The target is coenzyme PQQ synthesis protein D (PqqD) from Methanobacterium, or possibly one domain of it. The site is a largely helical surface bordered by strand and loop residues, with nonpolar side chains lying among charged ones. The binder is a nanobody of 118 residues. All structures here are models, and every effect on binding is a computed estimate that no experiment has tested.

Target sequence: MSIKLSESSVICLSNKSISCNLDDEVVILGLDDGLYYGLDSVGAFVWDLIKEPVAVGEILENISNEYEDVPNTFKKDLMIFLDELLEKGLIEVRE

Starting nanobody: QVQLVEYGGGSVQAGGYLRLSCVASGSLSDLFAVGWYRQAPGKERELVASIGPFVKTVYADSVKGRFTISRDNAKNTVYLQMNSLKPEDTAVYYCAANRGIYDPPDYWGQGTQVTVSS

The two are predicted to dock like this:
């Protein structure tokens, strides 16, 4: 059963991931799978927010404050992105 | 259901250029990433380039600096600009779409032939 995040879910970085900022992008090393993950500037912005425990709804709010003309599909894309990070063990859900 | 249709294939001389387009019918909102793959005769299908939200655009090493992938969400279209073409780029090029990060593609186009002559 896939783990489903909601706007009220509080997430943080997993200790099974190591990341490095390169300009406005991020490279993540997953310690369990040994794979590198590359994030673009928007993905890096989201990743930086998760360095401290944060509710998914707060991430959405921060995006609305930082960017104009956010696409209608952004929330859906973000939820898919976050669900994938969780599945890969790069982030985790706080109680 | 998503249907993907490729346009822009053809024959060119080495050093030439082509621009492929992949037009999606249906909803792209169910998809995470869209990419171009190619298959030369007798070889396995390989990723050429992939683009999606939040993740860094990926290129095969053999095409870096020569090919550029881009996405026009308003037209439900993904483009592959292919410059400095080499005979080794000869293949059938497929548009493909994924629902998850690094998952195998869920949807495939029918393919378009690209032939580069020396």
């Amino acid at each position: 059963m896939s783990i489903k995040l909601s706007e009220s879910s509080v997430i943080c970085l997993s200790n099974k991931s190591i990341s490095c900022n390169l300009d406005d992008e991020v490279v993540i090393l997953g310690l369990d799978d040994g794979l590198y993950y590359g994030l673009d500037s928007v993905g890096a912005f989201v990743w930086d927010l998760i360095k401290e425990p944060v509710a998914v709804g707060e991430i959405l709010e921060n995006i609305s404050n930082e960017y104009e003309d956010v696409p209608n599909t952004f929330k859906k894309d973000l939820m898919i992105f976050l669900d994938e990070l969780l599945e890969k063990g790069l982030i985790e859900v706080r109680e | 259901q998503v249907q993907l249709v490729e346009y822009g294939g053809g024959s060119v001389q080495a050093g030439g250029y082509l621009r492929l387009s992949c037009v999606a019918s249906g909803s792209l909102s169910d998809l995470f990433a869209v990419g171009w793959y190619r298959q030369a005769p007798g070889k396995e299908r390989e990723l050429v380039a992939s683009i999606g939200p939040f993740v860094k655009t990926v290129y095969a090493d053999s095409v870096k600096g020569r090919f550029t992938i881009s996405r026009d969400n308003a037209k439900n279209t993904v483009y592959l600009q292919m410059n400095s073409l080499k005979p080794e780029d000869t293949a059938v090029y497929y548009c493909a779409a994924n629902r998850g990060i690094y998952d195998p593609p869920d949807y495939w186009g029918q393919g378009t032939q690209v032939t580069v002559s020396s």

Residues are numbered sequentially along each chain, without an antibody numbering scheme. The mutated positions all belong to the binder: 29 to 32 in CDR1, 53 to 56 in CDR2 and 99 to 103 in CDR3. Each step is compared with the working design, the best found up to that point.

Applied to the starting design, P53V/R99Y is predicted to be binding-neutral. Val53 keeps proline's contact with the target's Asp77 and adds Ile80, while Tyr99 remains peripheral, brushing Glu84 where arginine brushed Ile80. A few contacts form elsewhere without evident benefit, and the pair is set aside.

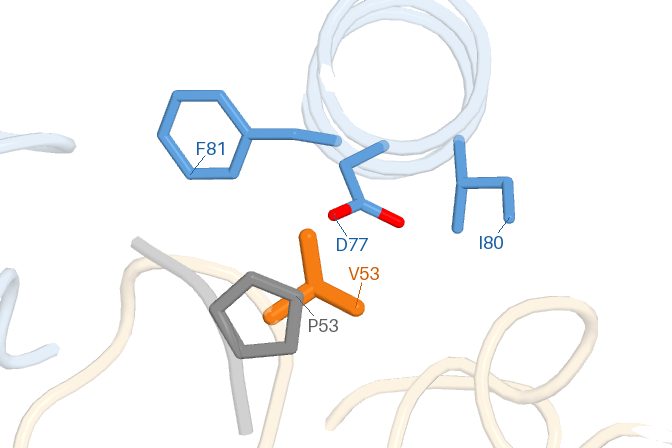
P53V near the target's Asp77, Ile80 and Phe81, with the old side chain gray, the new one orange and target residues blue. These views use one predicted model apiece and draw its polar contacts as dashes; the description keeps to bonds found in a majority of the models.

Carrying F54W/Y102F, the binder is impaired in modeled binding. Trp54 occupies phenylalanine's pocket, formed by the target's Val42, Gly43, Phe74, Asp77, Leu78 and Phe81, and adds a hydrogen bond to Asp40. Phe102 reaches Glu84 and Lys88 as well as Tyr37. The binder's Pro53 loses Asp77, however, perhaps because the larger indole displaces the loop, though either mutation could be responsible.

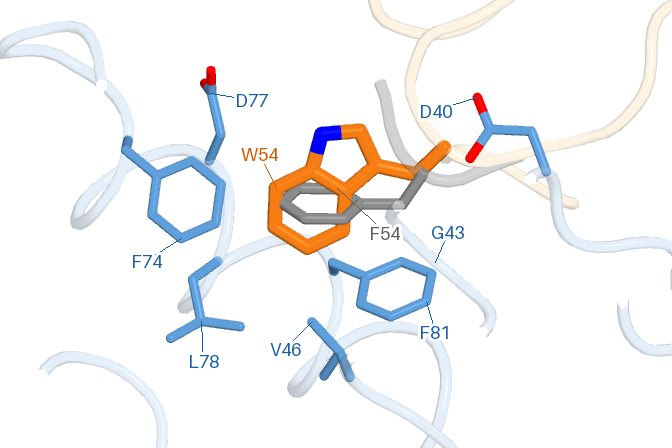
F54W among the target's Asp40, Gly43, Phe74, Leu78 and Phe81.

Under P53R/I101K, predicted binding is far worse, and the binder has no reliable placement. Pro53 lay against the target's Asp77, and Ile101 against Phe81 and Glu84. Long cationic side chains may fit these close contacts poorly despite the nearby acids, but their effects cannot be separated.

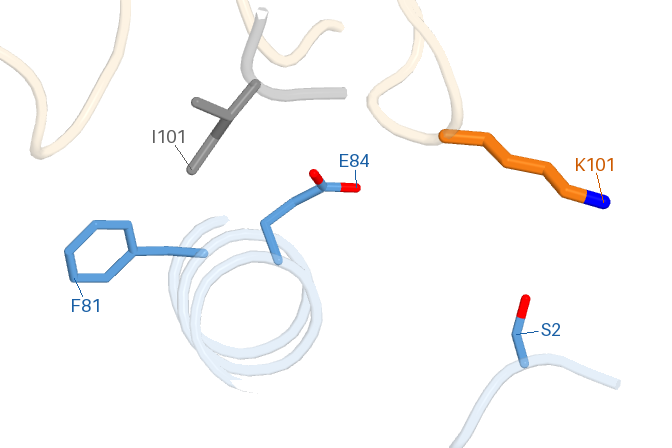
I101K overlaid on the earlier design's pose, near the target's Phe81 and Glu84.

V55T sharply reduces computed binding, again leaving the pose uncertain. Val55 only grazes the target's Gly38, Leu39, Asp40 and Phe81, so its contacts do little to explain the loss. Threonine has nearly the same shape, which suggests that a hydroxyl is unwelcome in this sheltered spot.

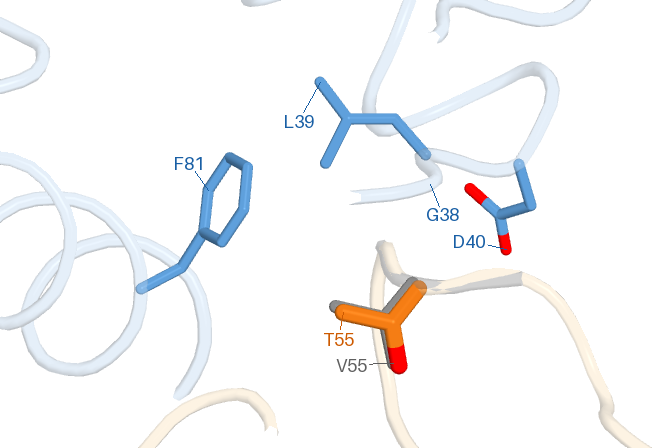
V55T beside the target's Gly38, Leu39, Asp40 and Phe81.

In the next step, I101P is predicted to favor binding and enters the working design. Proline keeps contact with the target's Glu84 but gives up isoleucine's backbone hydrogen bond to it and the packing on Phe81. Meanwhile the binder's Val55 settles against Phe81, and Tyr102 against Glu84. The ring may hold CDR3 in a shape that serves its neighbors.

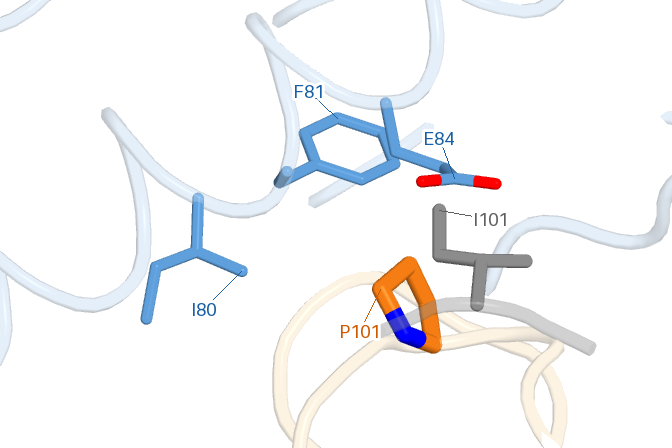
I101P near the target's Ile80, Phe81 and Glu84.

With F32Y/K56G, the binder is essentially unchanged in expected binding, and the pair is not retained. Tyr32 keeps phenylalanine's contacts with the target's Asp77 and Ile80 but loses Phe81. Gly56 forfeits lysine's salt bridge to Glu25 and backbone hydrogen bond to Gly38, and merely skims Asp40. The contacts do not explain why these losses cost so little.

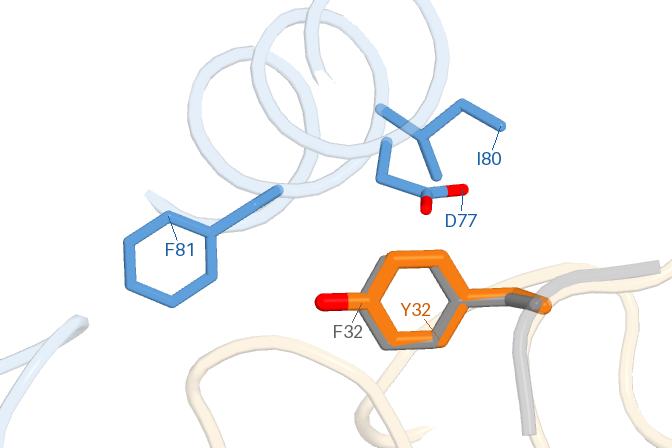
F32Y beside the target's Asp77, Ile80 and Phe81.

Under F54G, modeled binding is much worse, with no dependable pose. Phe54 filled the nonpolar pocket between the target's Val42, Val46, Phe74, Leu78 and Phe81. Glycine offers nothing to fill it and may also loosen the backbone that bonded to Asp40.

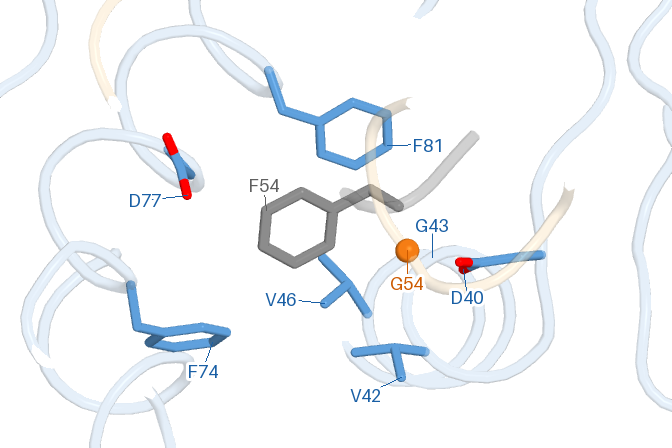
F54G overlaid on the earlier design's pose, with the target's Val42, Val46, Phe74 and Phe81.

P53L/K56N greatly reduces predicted binding and shifts the pose. Leu53 finds no stable contact in place of the target's Asp77, and Asn56 keeps the backbone bond to Gly38 but not the salt bridge to Glu25. The binder's Phe54 loses its backbone bond to Asp40, and Phe32 leaves Asp77 and Phe81. New contacts, including Thr57 with the target's Gly38, evidently do not compensate.

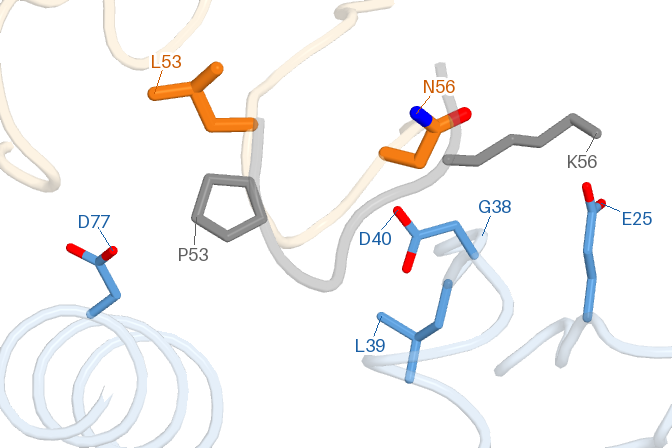
P53L/K56N near the target's Glu25, Gly38, Asp40 and Asp77.

Applied to the working design, F54L/Y102W strongly favors computed binding, and both mutations are carried forward. Leu54 releases the target's Val46 and Asp77 but retains the rest of the pocket and adds a hydrogen bond to Asp40. Where tyrosine met Tyr37 and Glu84, Trp102 also covers Leu39, Phe81 and Leu85. A compact side chain in the pocket and a broad ring on the adjoining nonpolar patch plausibly suit the surface, though neither is tested alone.

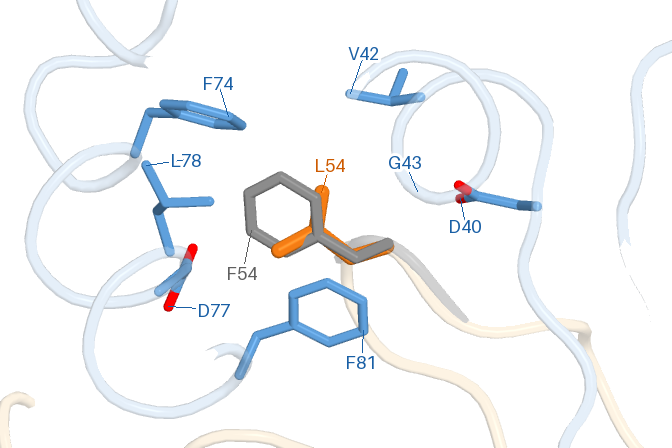
F54L among the target's Asp40, Val42, Phe74, Leu78 and Phe81.

Carrying V55I, the binder shows about the same predicted binding, so valine stays. Isoleucine rests on the target's Phe81 just as valine does, while the binder's Leu31 loses a backbone hydrogen bond to Lys76. Taken with V55T, this suggests that nonpolar character matters more here than exact size.

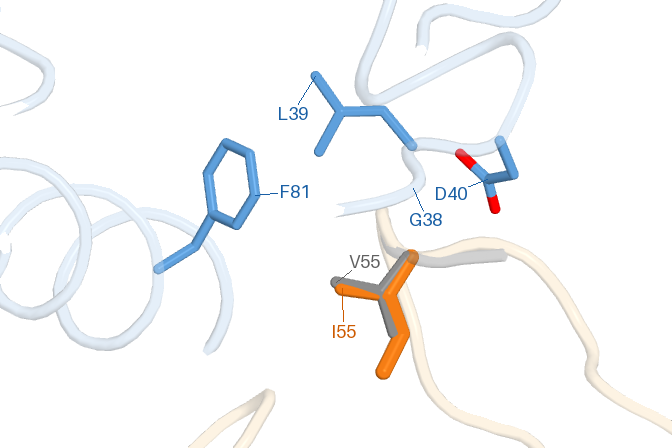
V55I beside the target's Gly38, Leu39, Asp40 and Phe81.

Under S29A, modeled binding is unaffected, and the mutation is not kept. Serine only skims the target's Lys76, and alanine skims Lys76 and Ile80. At this edge of the interface the hydroxyl appears dispensable.

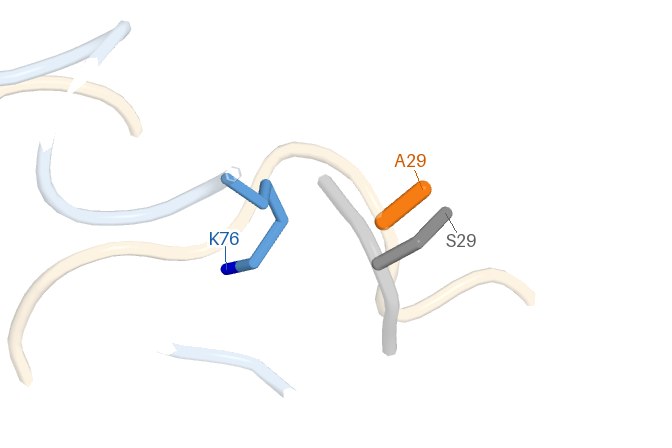
S29A near the target's Lys76.

K56Q reduces expected binding severely, and the pose becomes uncertain. Lys56 paired with the target's Glu25 and bonded through its backbone to Gly38. Neutral glutamine cannot form the salt bridge, but that is an incomplete explanation, since glycine was tolerated here alongside F32Y in an earlier working design.

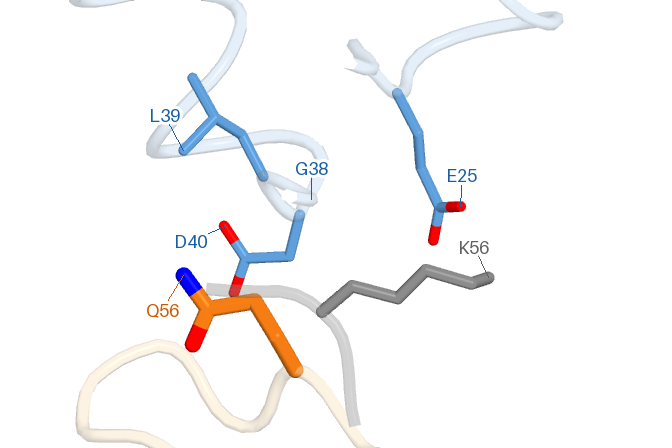
K56Q overlaid on the earlier design's pose, near the target's Glu25 and Gly38.

F32E/R99K is predicted to disfavor binding strongly. Phe32 lay across the target's Asp77, Ile80 and Phe81, whereas Glu32 keeps only Ile80 and brings its negative charge close to Asp77. Lys99, like arginine, hardly reaches Ile80. Repulsion and lost aromatic packing at position 32 are the likelier cause, although the mutations come together.

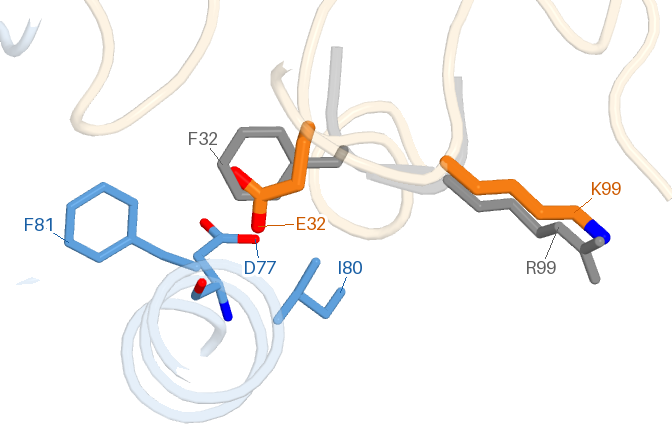
F32E/R99K near the target's Asp77, Ile80 and Phe81.

With S29R/P53W, the binder is greatly impaired in computed binding. Arg29 stays as marginal to the target's Lys76 as serine was. Trp53 extends beyond proline's contact with Asp77 to Val42, Pro71 and Phe74, while the binder's Leu54 loses Phe74. The indole may be crowding its neighbor in the pocket.

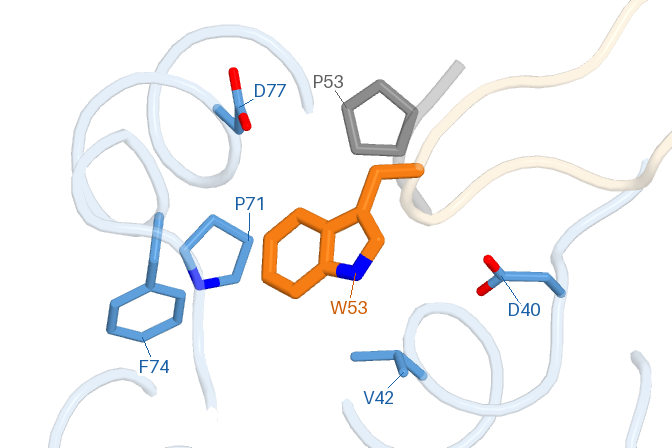
P53W near the target's Val42, Pro71, Phe74 and Asp77.

Under D30S/G100R, predicted binding is better, and the pair joins the working design. Asp30 formed a salt bridge with the target's Lys76 at the outset but by now has no lasting contact, and neither does Ser30. Gly100 only brushed Ile80, whereas Arg100 forms salt bridges with Asp83 and Glu84. This charge pairing is the probable source of the gain, though a contribution from D30S is not excluded.

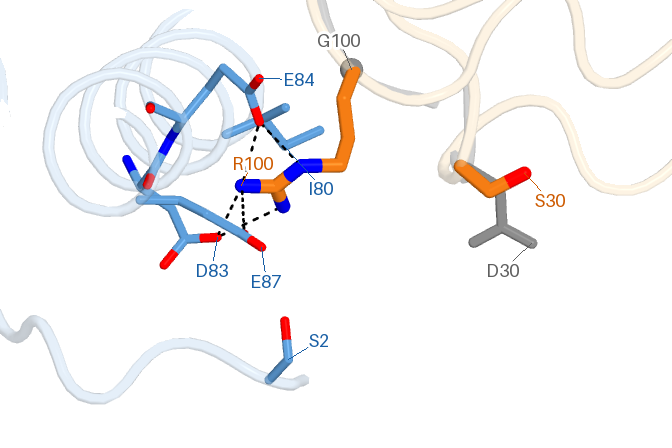
D30S/G100R, with the target's Ile80, Asp83, Glu84 and Glu87.

S29A/P53L markedly reduces modeled binding. Ala29 gains a backbone hydrogen bond to the target's Lys76, and Leu53 touches Asp77 as proline does, while the binder's Trp102 loses Lys88. These small changes hardly account for the drop. Since S29A alone was neutral earlier, suspicion falls on leucine, which may disturb the shape of CDR2.

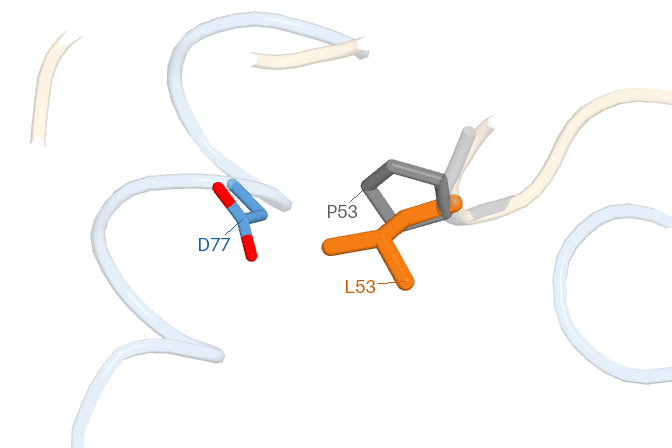
P53L beside the target's Asp77.

The best design overall carries D30S/F54L/G100R/I101P/Y102W. It is predicted to bind far better than the starting nanobody, with a confidently modeled interface.

Final nanobody: QVQLVEYGGGSVQAGGYLRLSCVASGSLSSLFAVGWYRQAPGKERELVASIGPLVKTVYADSVKGRFTISRDNAKNTVYLQMNSLKPEDTAVYYCAANRRPWDPPDYWGQGTQVTVSS

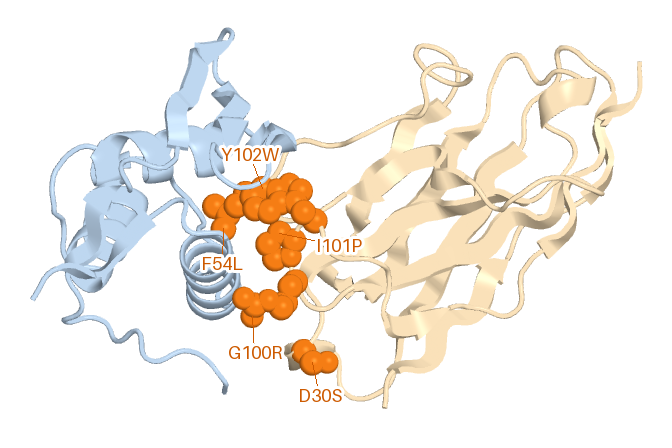
The final complex, with the target pale blue, the binder pale orange and side chains that differ from the start shown as orange spheres.

The predictions favor a binder that covers the nonpolar surface around the target's Phe81 and pairs with the acids at its rim. Binder position 54 needs a hydrophobic side chain for the pocket of Val42, Phe74, Leu78 and Phe81, with backbone bonding to Asp40. The best combination is leucine there and tryptophan at 102, spread over the target's Tyr37, Leu39, Phe81 and Leu85. An aromatic ring suits position 32, valine or isoleucine suits 55, and proline suits 101. At the rim, the binder's Arg100 meets Asp83 and Glu84, and Lys56 remains the safest partner for Glu25.

The models argue against emptying the pocket with glycine at 54, placing threonine at 55 or an amide side chain at 56, and putting an acid at 32 beside the target's Asp77. Position 53 is best kept compact, as proline or valine, since every variant with a larger residue there fares far worse, although each also carries a second mutation.